Interviewer: The target is a fibronectin type III protein from an uncultured Caudovirales phage, or possibly one domain of it.

Target sequence: MSAFALGLSLPFASFGAAALSPPTVAPVLTVNAFFASFTANLEWTASNKTTSPGFGYRVDLSINGGAFNEVASLSLDNLTYNDQQNGANGETYTYRVTPFNSAGDGVASNTASVILPGINP

Starting minibinder: MSYLKKPFFWIDENGELILQSSDVELTLEEARKFIPPKATAITKEEFIEIAEKQGIDLYQFPELKELFQQ

Designer: Every structure and binding outcome here is a prediction from modeled complexes of target and binder, not a measurement.

Interviewer: The first trial is Ser21Val+Phe61Ala on the binder. What would you expect that to do to binding?

Designer: Probably weaken it greatly. Val21 keeps the backbone pairing with the target's Val31 but, having no hydroxyl, loses serine's hydrogen bond to the backbone of target Ser113. In a binder loop, Phe61 lies against the target's Asn89, Gly90 and Pro117, whereas the small alanine touches Ile115 instead. Either change could be responsible. The starting design remains the parent, meaning the best so far, on which the next trial builds.

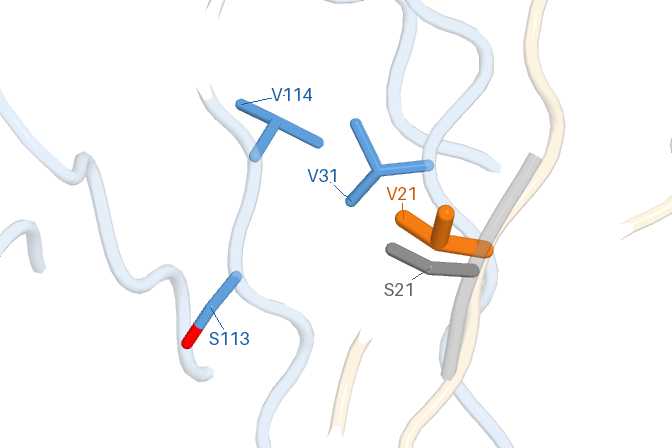
Ser21Val near target Val31, Ser113 and Val114, with the old side chain gray, the new one orange and target residues blue. Dashes in these pictures mark polar contacts in a single prediction; the text counts only contacts that most of the models share.

Interviewer: Would you classify Gln20Lys as affinity-enhancing, affinity-reducing or neutral?

Designer: Affinity-reducing, by prediction, so it is dropped. Gln20, on the binder's second strand, only grazes the target's Thr30, Val31 and Asn32. Lysine adds a hydrogen bond to Asn32 and a salt bridge to target Glu43, and the binder's Asp23 and Leu26 gain contacts too. But binder Phe34 and Ile35 both lose their hold on Asn32, which may cost more than the charge pair brings.

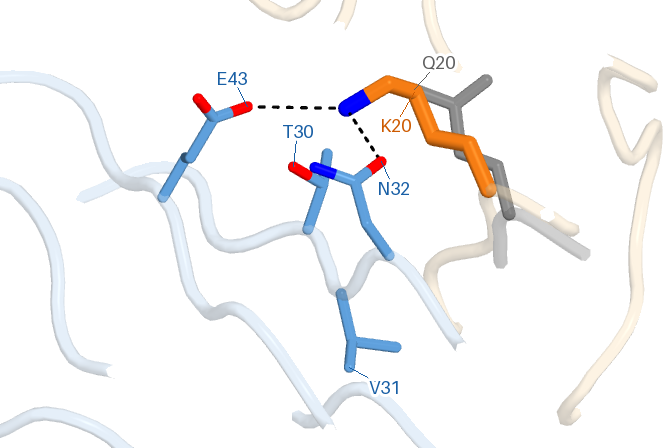
Gln20Lys with target Thr30, Val31, Asn32 and Glu43.

Interviewer: How does Val24Asn+Phe34Trp fare against the parent?

Designer: It is predicted to fare far worse, and the parent stays. Binder Val24 rests against target Asn110, while binder Phe34 reaches from a loop onto the target's Val28, Thr30, Glu43, Trp44 and Thr45. The variant cannot be placed reliably, so there are no new contacts to read. Tryptophan may be too bulky, or asparagine too polar.

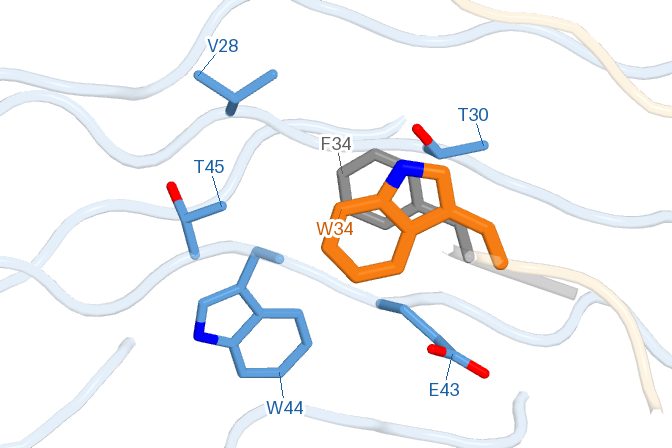
Phe34Trp with target Val28, Thr30, Glu43, Trp44 and Thr45.

Interviewer: What do you expect from Ile18Tyr+Phe34His?

Designer: Probably much weaker binding, so neither is kept. The parent's Ile18, on the second strand, lies against the target's Asn32 and Phe34. Tyrosine puts a larger ring there, while histidine makes binder position 34 more polar. Again the complex is too uncertain to interpret, and the two effects cannot be separated.

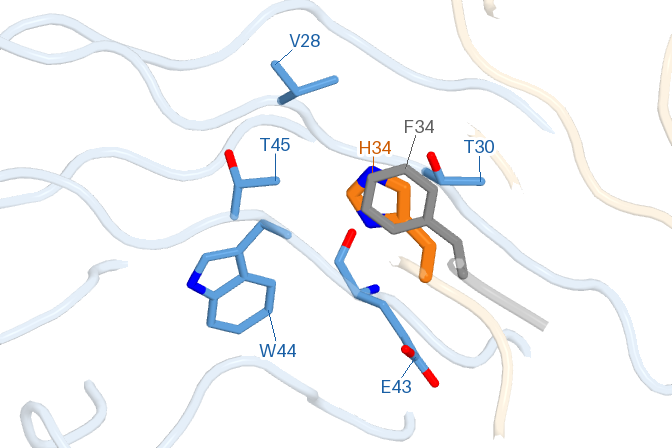
Phe34His with target Val28, Thr30, Glu43, Trp44 and Thr45.

Interviewer: How would you classify Tyr3Ile+Leu17Pro?

Designer: As affinity-enhancing in the prediction, and it becomes the parent. Ile3, in a loop near the binder's start, touches the target's Ser113 and Ile115 as tyrosine does. Pro17 retains leucine's backbone hydrogen bond with target Phe35. Proline has no amide hydrogen and often disrupts strands, but its carbonyl can still accept a bond.

Elsewhere, binder Ile56 gains contact with target Ala36, and binder Leu64 with target Phe35. That suggests a snugger fit, though neither replacement can be credited alone.

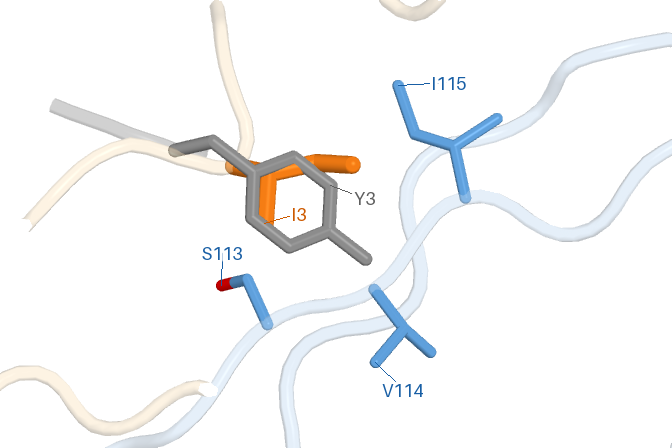
Tyr3Ile with target Ser113, Val114 and Ile115.

Interviewer: How does Glu16Asn+Ser21Val compare with that parent?

Designer: It fares far worse in the model and is set aside. Glu16, on the second strand, lies against the target's Phe34 and Ala36 and hydrogen-bonds to the loop at Ala36 and Ser37. The shorter, uncharged asparagine merely brushes Ala36. Val21 again lacks the bond to target Ser113, and binder Phe61 slips off target Gly118. Losing polar anchors at both ends of the strand is a plausible cause.

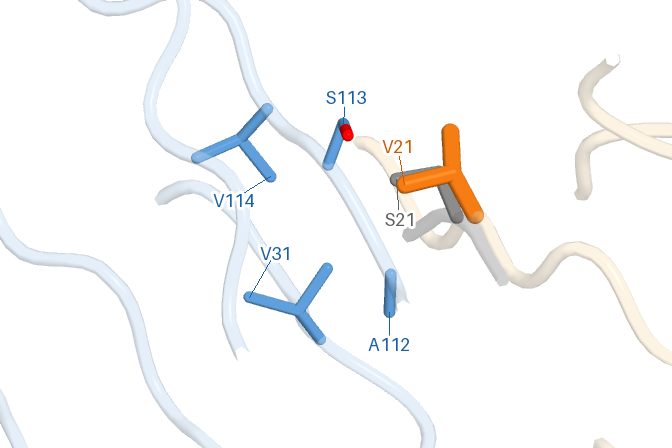
Ser21Val with target Val31, Ala112, Ser113 and Val114.

Interviewer: What should Leu19Phe+Leu64Phe do to binding strength?

Designer: Probably weaken it sharply, so both leucines stay. On the second strand, Phe19 keeps the backbone pairing with target Ala33 and the contact with target Phe35, and adds packing against Ala33 and Val114. Phe64, in the third helix, still touches the target's Phe35 and Ile115.

However, binder Pro17 loses its backbone bond to Phe35, binder Ile56 leaves target Ala36, and binder Phe34 leaves target Val28. I infer that the added bulk crowds the interface and disturbs the strand pairing.

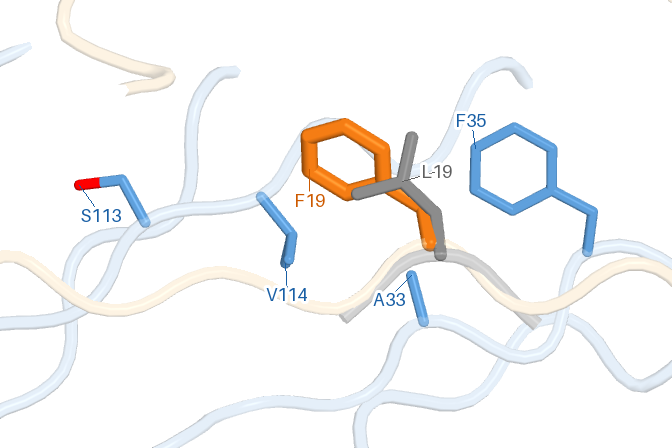
Leu19Phe with target Ala33, Phe35, Ser113 and Val114.

Interviewer: Is Ser21Thr enhancing, reducing or neutral?

Designer: Neutral, as predicted, and the parent keeps serine. Threonine preserves both the pairing with target Val31 and the hydrogen bond to the backbone of target Ser113. It is shaped much like valine but carries a hydroxyl. So a branched side chain seems to fit here, and valine's likelier shortcoming is that it cannot make the bond.

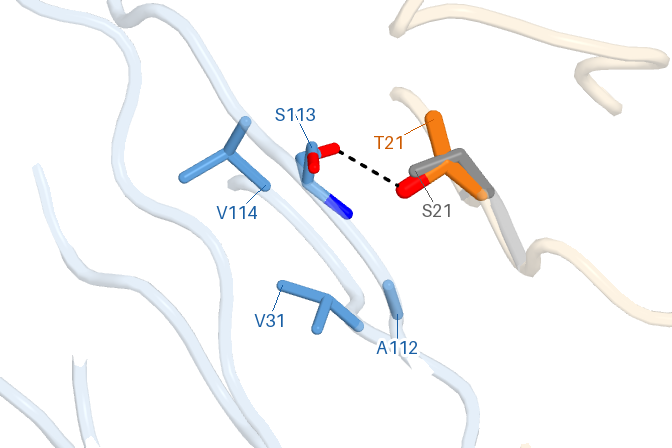
Ser21Thr with target Val31, Ala112, Ser113 and Val114.

Interviewer: How does Ile18Phe+Ser21Gly fare?

Designer: Worse, according to the prediction, and it is not carried forward. Phe18 meets the target's Asn32 and Phe34, just as isoleucine does. Gly21 still pairs with target Val31 but gives up the Ser113 bond. Along the same strand, Glu16, Pro17 and Gln20 lose hydrogen bonds to the target's Ala36 backbone, Phe35 and Asn32, respectively. Glycine's flexibility or the ring's bulk could be loosening the strand.

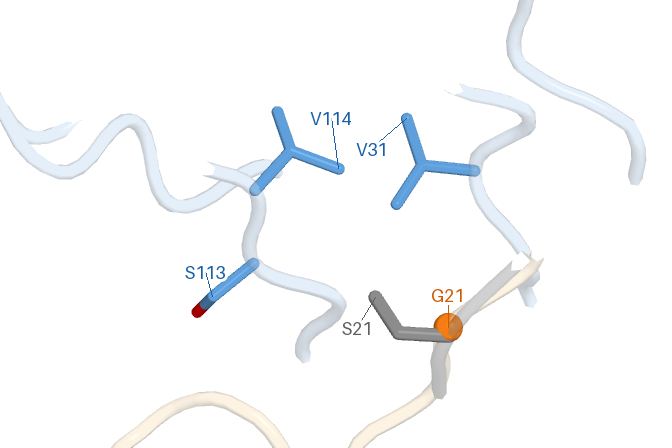
Ser21Gly with target Val31, Ser113 and Val114.

Interviewer: What would you expect of Glu16Met+Ser21Phe?

Designer: Probably a large drop in binding, leaving the parent unchanged. No dependable arrangement of the complex emerges, so I can only reason from chemistry. Methionine cannot reproduce glutamate's side-chain hydrogen bonding at the target's Ala36 and Ser37 loop. Phenylalanine puts a large ring where a small hydroxyl meets target Ser113.

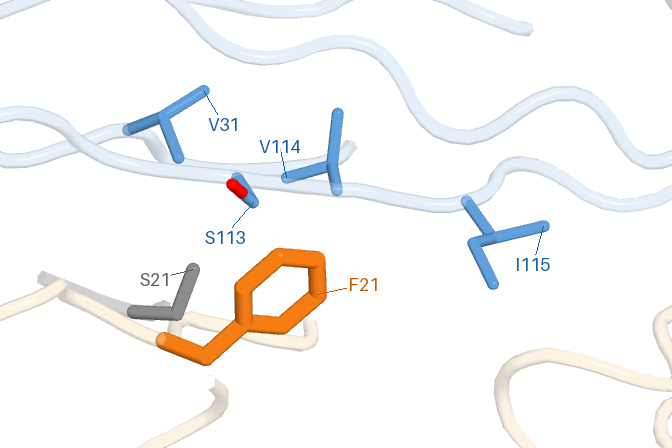
Ser21Phe, with the variant laid onto the parent's pose, beside target Val31, Ser113, Val114 and Ile115.

Interviewer: Which class does Phe68Tyr fall into?

Designer: Strongly affinity-reducing in the prediction, so phenylalanine stays. Either ring, in the binder's third helix, only skims target Phe35. Farther off, binder Gln20 loses its hydrogen bond to target Asn32, and binder Phe61 its contact with target Gly118. The added hydroxyl might disturb the binder's own packing, but the contacts don't explain an effect this large.

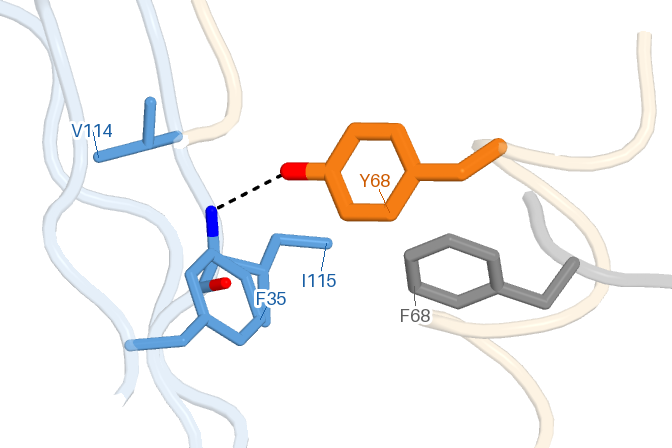
Phe68Tyr, with the old binder laid onto the new pose, beside target Phe35, Val114 and Ile115.

Interviewer: How does Phe34Leu on the binder compare with the parent?

Designer: It is predicted to fare better, and becomes the new parent. Leucine keeps the ring's contacts with the target's Val28, Thr30, Glu43, Trp44 and Thr45, along with the backbone hydrogen bond to Asn32. Its backbone now bonds to Thr30 as well. Binder Asp12, Glu16 and Gln20 also gain packing against target Phe34, Ser37 and Thr30, respectively.

A smaller, still hydrophobic side chain may let the loop settle closer. That fits the poor predictions with tryptophan and histidine, although each of those comes with another replacement.

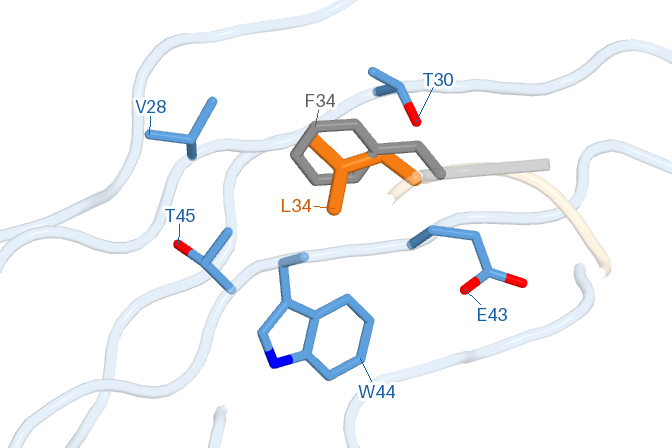
Phe34Leu with target Val28, Thr30, Glu43, Trp44 and Thr45.

Interviewer: What would Val24Glu do to binding, if anything?

Designer: Probably weaken it severely, so it is dropped. Valine sits against target Asn110, in the binder loop after the second strand. With glutamate, the model finds no trustworthy placement. The same holds for the earlier pair containing Asn24, so this position may need a compact nonpolar side chain, whether for the contact or for the loop's shape.

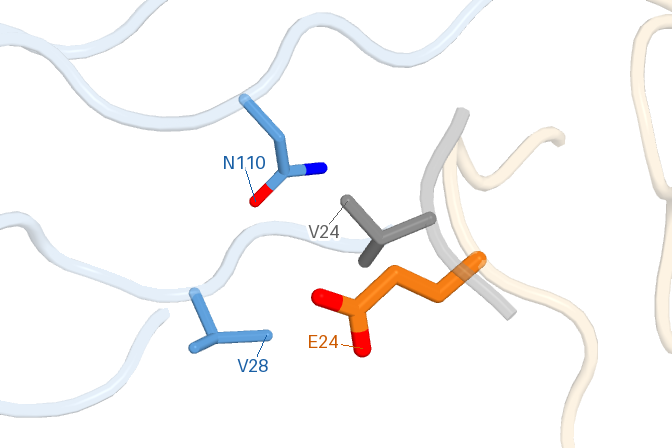
Val24Glu, with the variant laid onto the parent's pose, beside target Val28 and Asn110.

Interviewer: How do you classify Phe47Lys?

Designer: As heavily affinity-reducing, by prediction, and the parent stands. Phe47, in the binder's second helix, joins binder Leu19, Ile56, Leu58 and Leu64 around target Phe35. The lysine variant has no convincing bound arrangement. Putting a charge into that hydrophobic cluster is likely to be costly, and may also unsettle the binder's fold.

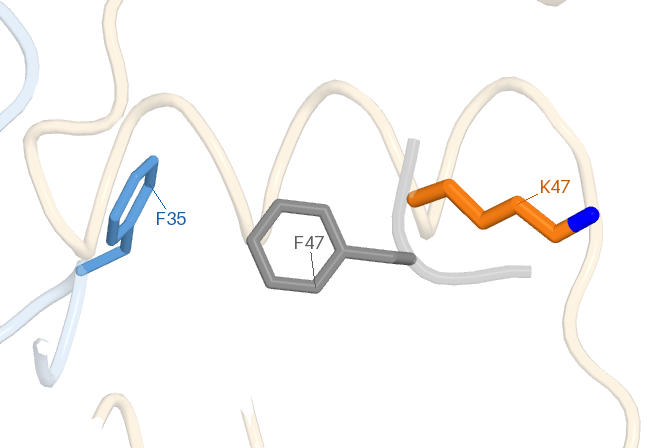
Phe47Lys, with the variant laid onto the parent's pose, beside target Phe35.

Interviewer: How does Lys65Arg fare?

Designer: About equally in the model, so lysine is retained. Neither side chain at this position in the third helix makes lasting contact with the target, and both are positively charged. Binder Pro36 loses its contact with target Phe34, apparently at little cost.

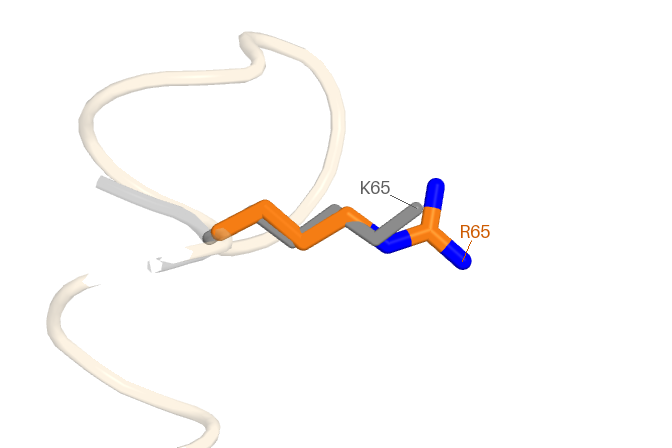
Lys65Arg, with no target residue close enough to be drawn.

Interviewer: What do you expect Ile35Met+Gln60Ala to do?

Designer: Probably weaken binding, and neither is adopted. Both positions are in binder loops. Met35 touches target Asn32, as isoleucine does, while Ala60 gives up glutamine's faint contact with the target's Gly118 and Asn120. Binder Ile56 also comes away from target Pro117, and binder Phe61 from Gly118. A looser grip on that target loop may explain the result, but I can't assign it to one replacement.

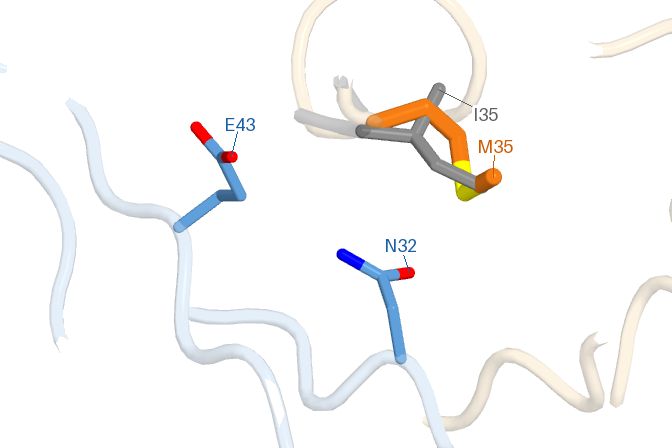
Ile35Met with target Asn32 and Glu43.

Interviewer: And how would you classify Thr43Ser on the binder?

Designer: Predicted neutral, so threonine stays. This loop position has no persistent target contact with either residue, and serine preserves the hydroxyl. Binder Leu64 loses contact with target Phe35 without an evident penalty.

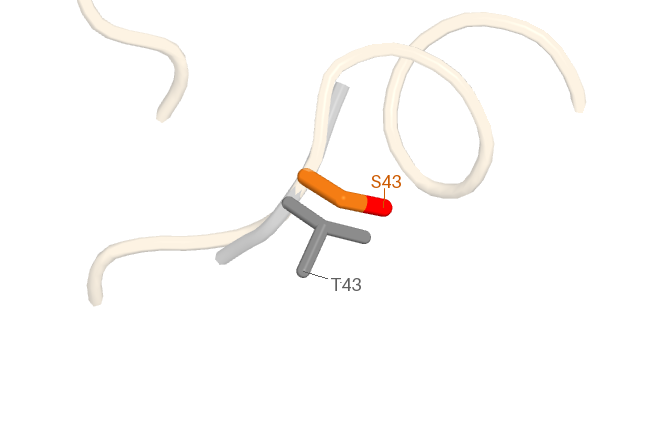
Thr43Ser, with no target residue close enough to be drawn.

Interviewer: Which design comes out best overall?

Designer: The one carrying Tyr3Ile+Leu17Pro+Phe34Leu. It is predicted to bind far better than the starting design, with a confidently modeled interface.

Its sequence is: MSILKKPFFWIDENGEPILQSSDVELTLEEARKLIPPKATAITKEEFIEIAEKQGIDLYQFPELKELFQQ

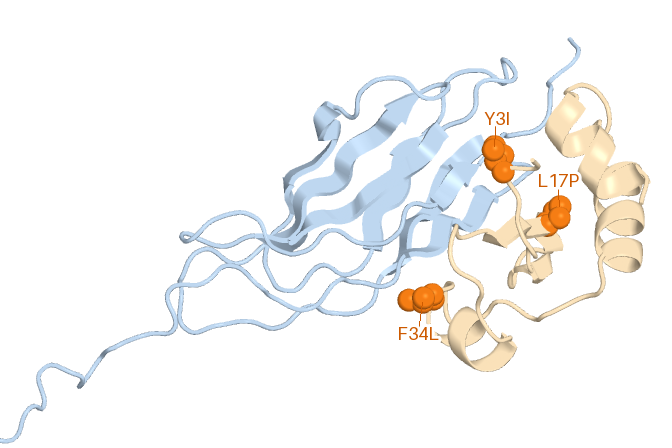
The whole final complex, with the target pale blue, the binder pale orange and side chains that differ from the start as orange spheres.

Interviewer: So what does this target want from a binder?

Designer: The predictions favor a strand that pairs its backbone with the target's Val31, Ala33 and Phe35, through binder positions 21, 19 and 17. They favor polar anchors at its ends: Glu16 for the target's Ala36 and Ser37, and serine or threonine at 21 for the Ser113 backbone. Beyond the strand, binder Ser22 and Asp23 hydrogen-bond to the target's Leu29, Asn110 and Thr111, though neither is varied here.

Around that strand, they favor hydrophobic side chains of fitting size. Binder Leu19, Phe47, Ile56, Leu58 and Leu64 surround target Phe35. Binder Ile3 meets target Ile115, and binder Phe61 covers the target's Asn89, Gly90, Pro117 and Gly118. Leucine is preferred to phenylalanine at binder position 34, against the target patch around Thr30 and Trp44, and valine suits position 24.

They disfavor Glu24, Lys47 and Tyr68, and also Lys20 despite its salt bridge. Larger rings at binder positions 18, 19, 34 and 64, and loss of the polar anchors, look risky too, although that evidence comes from paired replacements. Conservative changes away from the target, at 43 and 65, make little predicted difference.